Biochemist: How does a binder grip a patch where acidic loops run alongside tyrosines? Carboxylates need polar partners to replace their water, while rings favor close packing.

Structural biologist: That is the problem posed by our target, a bromodomain-containing protein from Bilateria. All structures and binding changes here are computed, and none has been tested by experiment.

Biochemist: The target sequence is: MYSSYEYSYPHSKEQQPIDPEQLFMTLKNILQQVKSHAAAWPFQKPVDKCEAPDYYDHIKFPMDLKSMQDRLKNRYYVHKRIFTADMTRIFSNCRAYNDPDTEYYKCANTLEKFLHQKLKEFKLLD

The starting binder, a nanobody, is: QVQLQESGGGLVQPGGSLRLSCAASGFTDSIKAMGWFRQAPGKEREFVAASRRSSGRTNYADSVKGRFTISTDNAKNTVYLQMNSLNSGDTAVYYCAATTRPPRRISREYSYDYWGQGTQVTVSS

Co-folded model of the target and the binder:
């Protein structure tokens, strides 16, 4: 539904509504580009507890690109902010768990810059 | 395969100092980090200090910050632990550890695959 605040009244400083199917296709495109980026390799699947046994003791709200792909397929991303929140969580979790001088940490910074560029390109920054 | 040999442990009075050494041999070019852990009687082994080879990043347990200094001589594949202002809480077996896998966190025991035999440090009152 288009924002109920807006429809029957004088318009406010509300952001212009995006067609739901257009948003879906745009986010699908962005997610695919993020998944294909060279810096995406640490984030493709959930962190393996066998490789990092204490990871889920420190990270209570895990996220990864496979889980985001599944959420996209299930039409979970009905607003741009839900999508960017999940993506930001991938990067913030990485920086919270891994030492700053690791390739994991550097990949998070690189991929986040790339995401920001794509969000700007498709006018999804807010 | 990496082998680690500690040395420098002993008996010391409170307030005193010791310097531990750990020499690595074998496939030492593959080492990504080295560090020190310790185990007091009846306690679990705990992190003391470590250094990542690629960046020189060091990390210290809170209980030893300002008193202990980790340093490395990469040409000799040796890591040192300078321990100053020792107290009875520092009494433990000290273990050298190394990893050939890029560690996510150098302060965690699970990051290390190779361990020395340990050297006893005793601080007598």
């Amino acid at each position: 539904m288009y924002s109920s605040y807006e429809y029957s009244y004088p318009h406010s400083k509300e952001q212009q509504p995006i067609d739901p199917e257009q948003l879906f296709m745009t986010l699908k495109n962005i997610l695919q580009q993020v998944k294909s980026h060279a810096a995406a390799w640490p984030f493709q699947k959930p962190v393996d507890k066998c490789e990092a046994p204490d990871y889920y003791d420190h990270i209570k709200f895990p996220m990864d690109l496979k889980s985001m792909q599944d959420r996209l397929k299930n039409r979970y991303y009905v607003h741009k902010r839900i999508f960017t929140a999940d993506m930001t969580r991938i990067f913030s979790n990485c920086r919270a768990y891994n030492d700053p001088d690791t390739e994991y940490y550097k990949c998070a910074n690189t991929l986040e810059k790339f995401l920001h560029q794509k969000l700007k390109e498709f006018k999804l920054l807010d | 395969q990496v082998q680690l040999q500690e040395s420098g442990g002993g008996l010391v009075q409170p307030g005193g100092s010791l310097r531990l050494s750990c020499a690595a041999s074998g496939f030492t070019d593959s080492i990504k980090a080295m560090g020190w852990f310790r185990q007091a009687p009846g306690k679990e082994r705990e992190f003391v200090a470590a250094s990542r080879r690629s960046s020189g990043r060091t990390n210290y347990a809170d209980s030893v910050k300002g008193r202990f200094t980790i340093s490395t001589d990469n040409a000799k594949n040796t890591v040192y632990l300078q321990m100053n202002s020792l107290n009875s809480g520092d009494t433990a077996v000290y273990y050298c550890a190394a990893t050939t896998r890029p560690p996510r966190r150098i302060s965690r025991e699970y990051s290390y695959d190779y361990w020395g035999q340990g050297t006893q440090v005793t601080v007598s009152s």

How do they meet?

Structural biologist: Numbering each chain sequentially, the binder's CDR2 loop lies against target Asp99, Pro100 and Asp101. Its CDR3 loop reaches target Ala52 to Asp54, His58, Tyr97 to Asp99, and Tyr104. Each trial mutates the best design so far, which we call the template.

Biochemist: What happens with Arg57Leu in CDR2, where the arginine rests against target Pro100 and Asp101?

Structural biologist: Predicted affinity falls. Leucine touches target Asp99 and Asp101 but misses Pro100, so it probably covers the loop less well while putting hydrocarbon beside carboxylates.

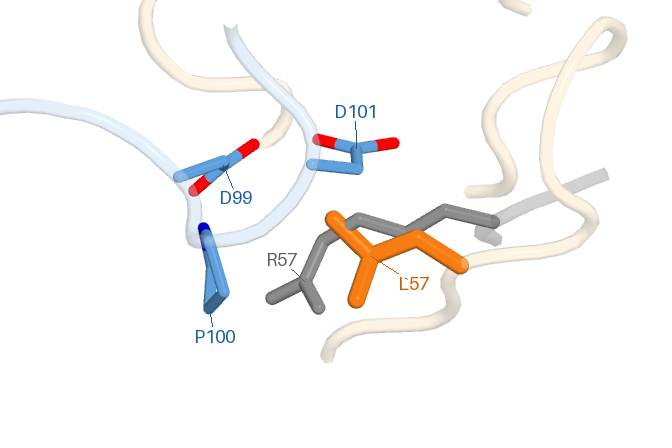
Arg57Leu near target Asp99, Pro100 and Asp101, with the old side chain gray, the new one orange and target residues blue. These views use one predicted model apiece and draw its polar contacts as dashes; the text goes by what most predictions agree on, which may be fewer bonds.

Biochemist: In CDR3, Arg108 makes a salt bridge with target Asp54 and a hydrogen bond with target His58. What about Arg108His?

Structural biologist: There is a large fall in predicted affinity. Histidine hydrogen-bonds to Asp54 but loses His58, and binder Tyr110 loses its contacts with target Ala52 and Tyr97. A rigid ring may fit poorly here.

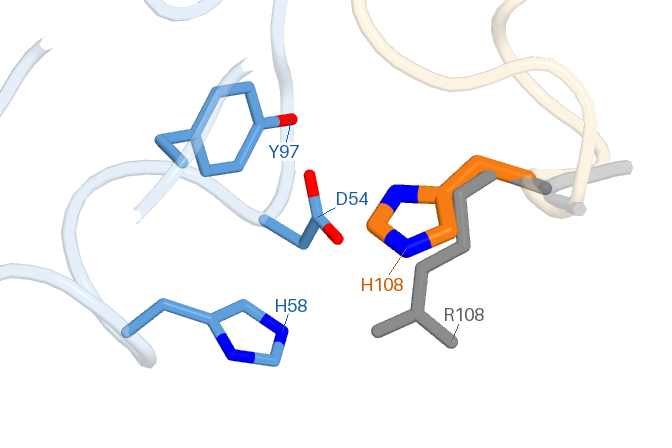
Arg108His with target Asp54, His58 and Tyr97.

Biochemist: Back at Arg57, over target Pro100 and Asp101, how does Arg57Tyr fare?

Structural biologist: Predicted affinity rises, and this becomes the template. Tyrosine keeps those contacts and adds target Asp99, although binder Arg108 loses its hydrogen bond to target His58. Aromatic rings pack well on proline, and this one seems broad enough to cover the neighboring residues too.

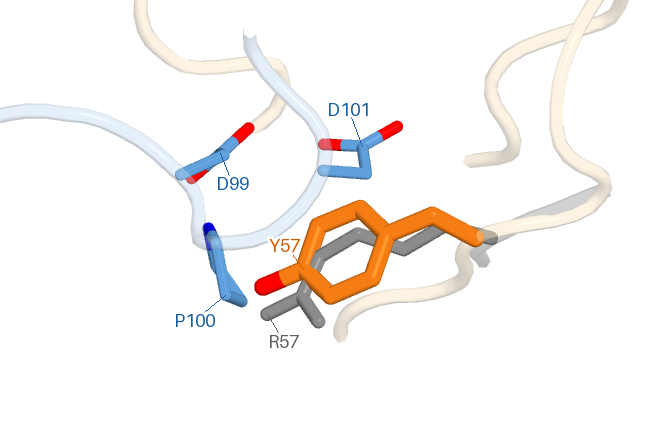
Arg57Tyr with target Asp99, Pro100 and Asp101.

Biochemist: What does Arg104Gln in CDR3 do?

Structural biologist: In this template, the arginine lies against target Tyr97, Asn98 and Tyr104, hydrogen-bonds to Asn98 and forms a salt bridge with Glu51. Its backbone bonds to that of target Asp99. With glutamine, predicted affinity falls sharply. The tyrosine contacts and backbone bond survive, but Glu51 and Asn98 are lost, and binder Arg105 gives up its salt bridge to target Asp54. Glutamine probably lacks the necessary reach and charge.

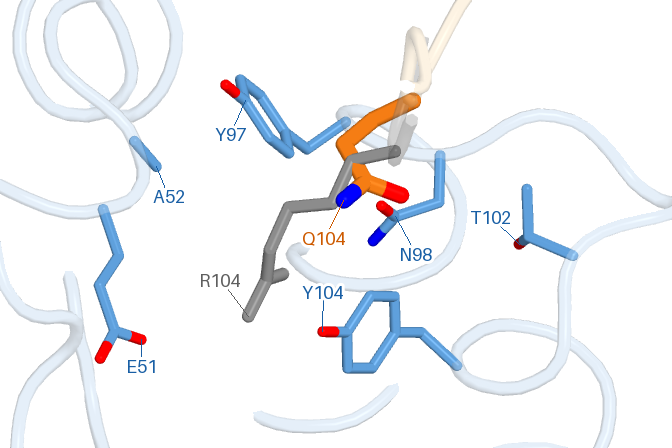
Arg104Gln among target Glu51, Ala52, Tyr97, Asn98, Thr102 and Tyr104.

Biochemist: And Arg104Tyr, replacing that same link to target Glu51, Asn98 and the tyrosines?

Structural biologist: Predicted affinity again falls a long way. The ring sits against target Ala52, Tyr97, Asn98 and Tyr104, but has neither the salt bridge nor the hydrogen bond to Asn98. Binder Arg105 also shifts toward the target's backbone. Filling the space apparently cannot replace arginine's polar interactions.

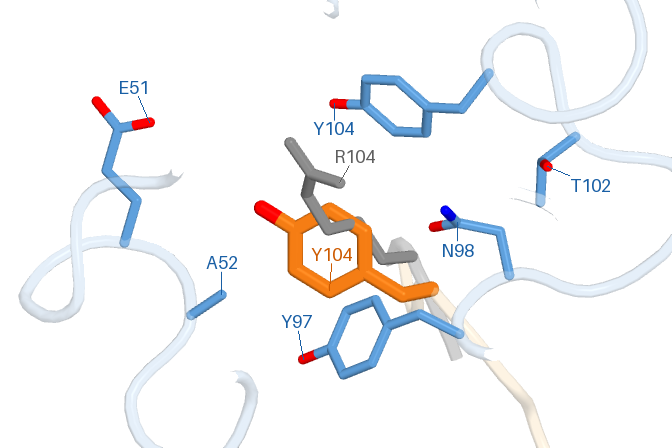
Arg104Tyr among target Glu51, Ala52, Tyr97, Asn98, Thr102 and Tyr104.

Biochemist: Tyr57 spans target Asp99 to Asp101. What comes of Tyr57His?

Structural biologist: The predicted affinity falls. Histidine touches only Asp101, which suggests that a smaller ring cannot cover this loop.

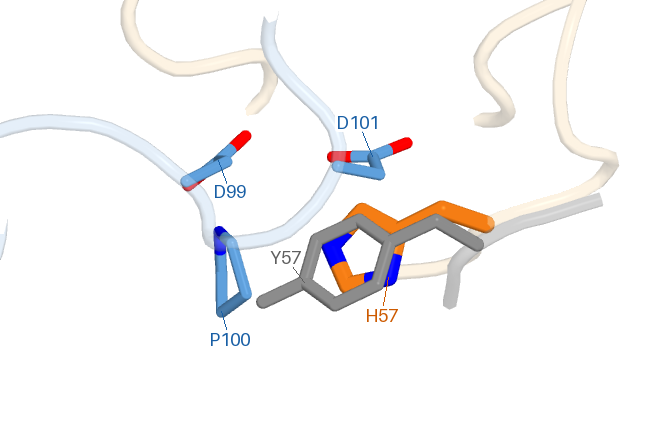
Tyr57His with target Asp99, Pro100 and Asp101.

Biochemist: Arg108 still has its salt bridge to target Asp54. What about Arg108Lys?

Structural biologist: Predicted affinity is essentially unchanged, so the template stays. Lysine keeps the bridge and hydrogen-bonds to target His58, while binder Arg105 loses its own bridge to Asp54. Those changes may offset each other.

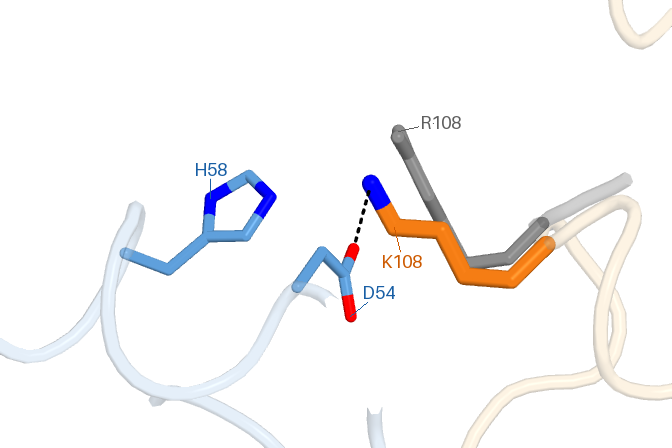
Arg108Lys with target Asp54 and His58.

Biochemist: Tyr110 in CDR3 lies along target Ala52, Pro53 and Asp54 and hydrogen-bonds to target Tyr97. How does Tyr110Ala do?

Structural biologist: It brings a fall in predicted affinity. Alanine retains only the Asp54 contact. Binder Arg104 also loses its hydrogen bond to target Asn98, and Arg105 its salt bridge. The ring probably both covers the target's loop and helps position CDR3.

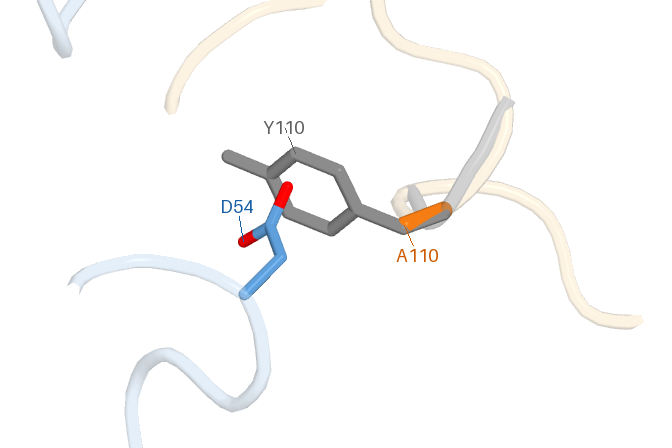
Tyr110Ala near target Asp54, with the old binder laid onto the new pose.

Biochemist: What does Arg108His do in the Tyr57 template, where the arginine's partner is target Asp54?

Structural biologist: Predicted affinity falls, though less steeply than before. Histidine hydrogen-bonds to Asp54 and presses against target His58 and Tyr97. Binder Tyr110 again loses target Ala52 and Tyr97, and Arg105 loses its salt bridge. The ring's added contacts do not seem to make a better fit.

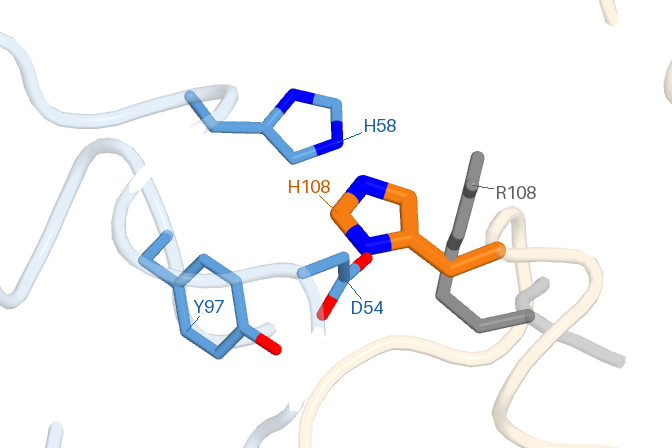
Arg108His in the Tyr57 template, with target Asp54, His58 and Tyr97.

Biochemist: Ser55 in CDR2 touches target Asp101 and hydrogen-bonds to it. What about Ser55Asn?

Structural biologist: Here predicted affinity falls. Asparagine makes the same contacts, and the only loss is binder Tyr110's distant contact with target Asp54. The contacts do not readily explain this one.

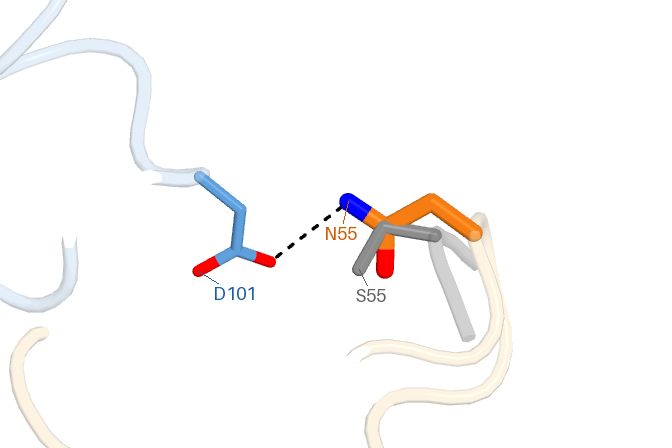
Ser55Asn with target Asp101.

Biochemist: How does Tyr57Asn compare with the ring lying across target Asp99 to Asp101?

Structural biologist: Predicted affinity falls. Asparagine stays against Asp101 and gains a hydrogen bond to it, but leaves Asp99 and Pro100. The bond apparently does not repay the lost packing.

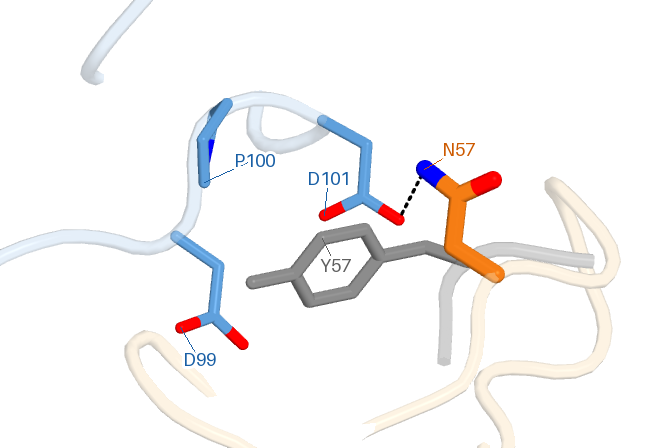
Tyr57Asn with target Asp99, Pro100 and Asp101.

Biochemist: And Tyr57Ser, on that same stretch of the target?

Structural biologist: That also makes predicted affinity fall. Serine offers only a hydrogen bond to target Asp101, and binder Ser55 stops packing against that residue. Much of the loop is probably left uncovered.

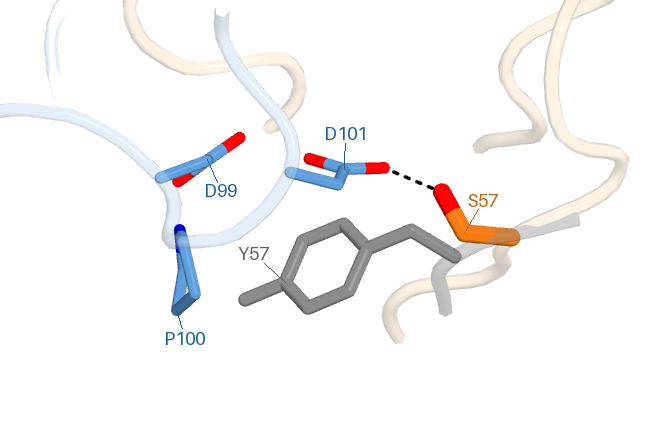
Tyr57Ser with target Asp99, Pro100 and Asp101.

Biochemist: Tyr57Thr puts a branched side chain in place of the ring on that loop. What follows?

Structural biologist: A fall in predicted affinity. Threonine touches and hydrogen-bonds to target Asp101, and binder Arg108 regains its bond to target His58. But threonine misses Pro100, as does every replacement that has fared worse at this position, so covering the proline looks important.

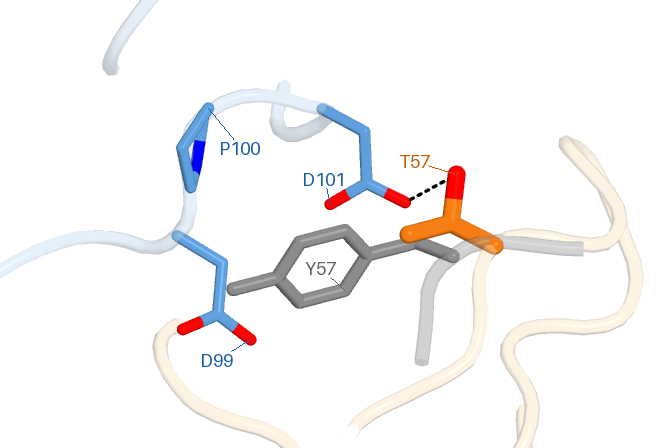
Tyr57Thr with target Asp99, Pro100 and Asp101.

Biochemist: What happens when Arg108Ser replaces the arginine paired with target Asp54?

Structural biologist: Predicted affinity rises, and Ser108 joins Tyr57 in the template. Serine hydrogen-bonds to Asp54, while binder Arg105 trades its salt bridge there for a bond to the backbone of target Ala96. Binder Tyr110 loses target Ala52 and Tyr97, just as it does with histidine, so those losses alone cannot explain histidine's results. The contacts do not account for the gain, though a small side chain may let CDR3 settle more easily.

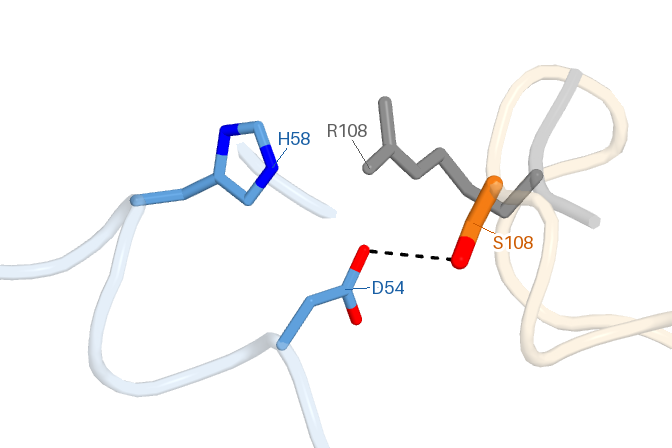
Arg108Ser with target Asp54 and His58.

Biochemist: In this template Arg104 still engages target Glu51, Tyr97, Asn98 and Tyr104. What about Arg104Gly?

Structural biologist: Predicted affinity falls steeply. Only the backbone bond to target Asp99 remains at this position. That bond survives all the replacements tried, which points to the side chain as the source of arginine's advantage. Glycine may also loosen the loop.

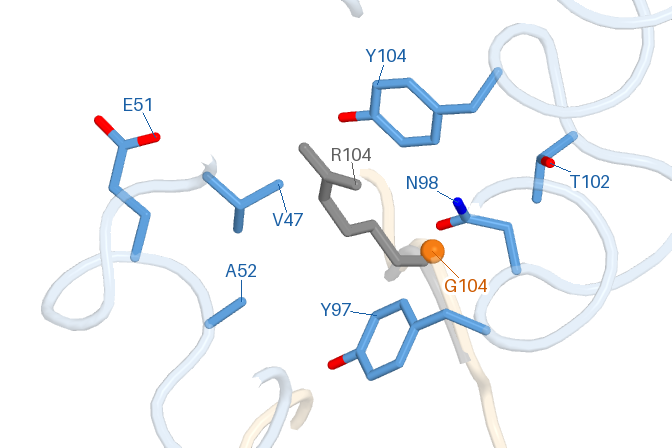
Arg104Gly among target Val47, Glu51, Ala52, Tyr97, Asn98, Thr102 and Tyr104.

Biochemist: Ser108 hydrogen-bonds to target Asp54. What does Ser108Ala do?

Structural biologist: Predicted affinity holds about level, and the template keeps serine. Alanine only grazes Asp54. Binder Arg105 leaves the target's backbone for a salt bridge to Asp54 and a hydrogen bond to His58, and binder Tyr110 regains target Ala52. Small size seems to matter more than the hydroxyl, perhaps because Arg105 can compensate.

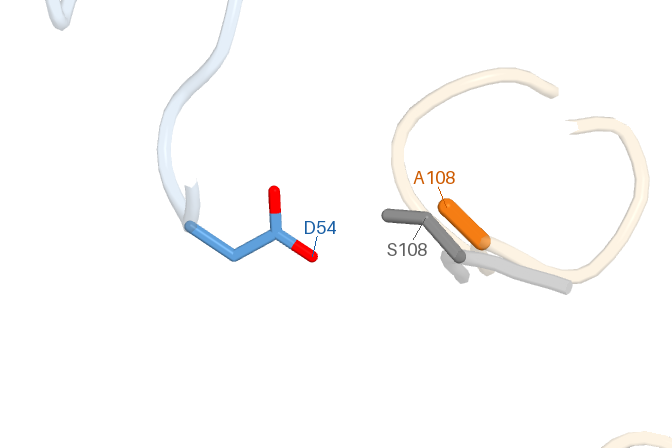
Ser108Ala with target Asp54.

Biochemist: Which design is best overall?

Structural biologist: The one carrying Arg57Tyr and Arg108Ser. Its predicted affinity is far above that of the starting binder, and its interface is modeled with confidence.

Its sequence is: QVQLQESGGGLVQPGGSLRLSCAASGFTDSIKAMGWFRQAPGKEREFVAASRRSSGYTNYADSVKGRFTISTDNAKNTVYLQMNSLNSGDTAVYYCAATTRPPRRISSEYSYDYWGQGTQVTVSS

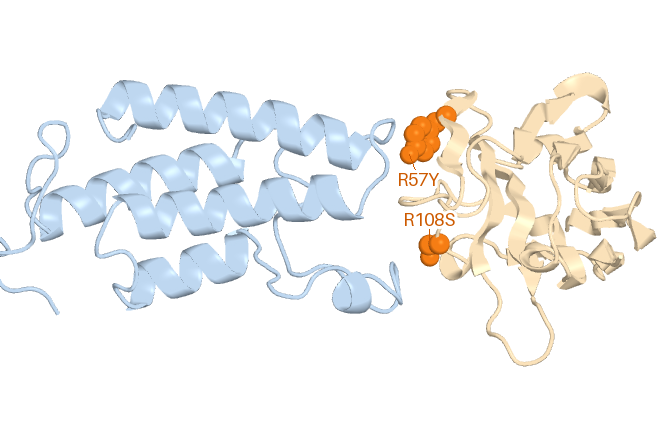
The final complex, with the target pale blue, the binder pale orange and the side chains that differ from the start as orange spheres.

Biochemist: So what does this target want from a binder?

Structural biologist: The predictions favor arginine at binder position 104, long enough to lie among the target's tyrosines and able to bond with Glu51 and Asn98. They favor tyrosine at 57 to cover target Asp99 to Asp101, and at 110 to cover Pro53 and Asp54. At 108 they prefer a small residue, serine or alanine, and at 55 serine over asparagine.

Binder Arg52 pairs with target Asp99 and Asp101, Arg105 bonds to the backbone of Ala96 and Tyr97, and the Ile106 backbone bonds to Asp99, although no trial mutates those binder positions.

The predictions argue against replacing Arg104, shrinking either tyrosine or placing histidine at 108. They also caution against adding positive charge simply because the site is acidic, since both retained mutations remove an arginine.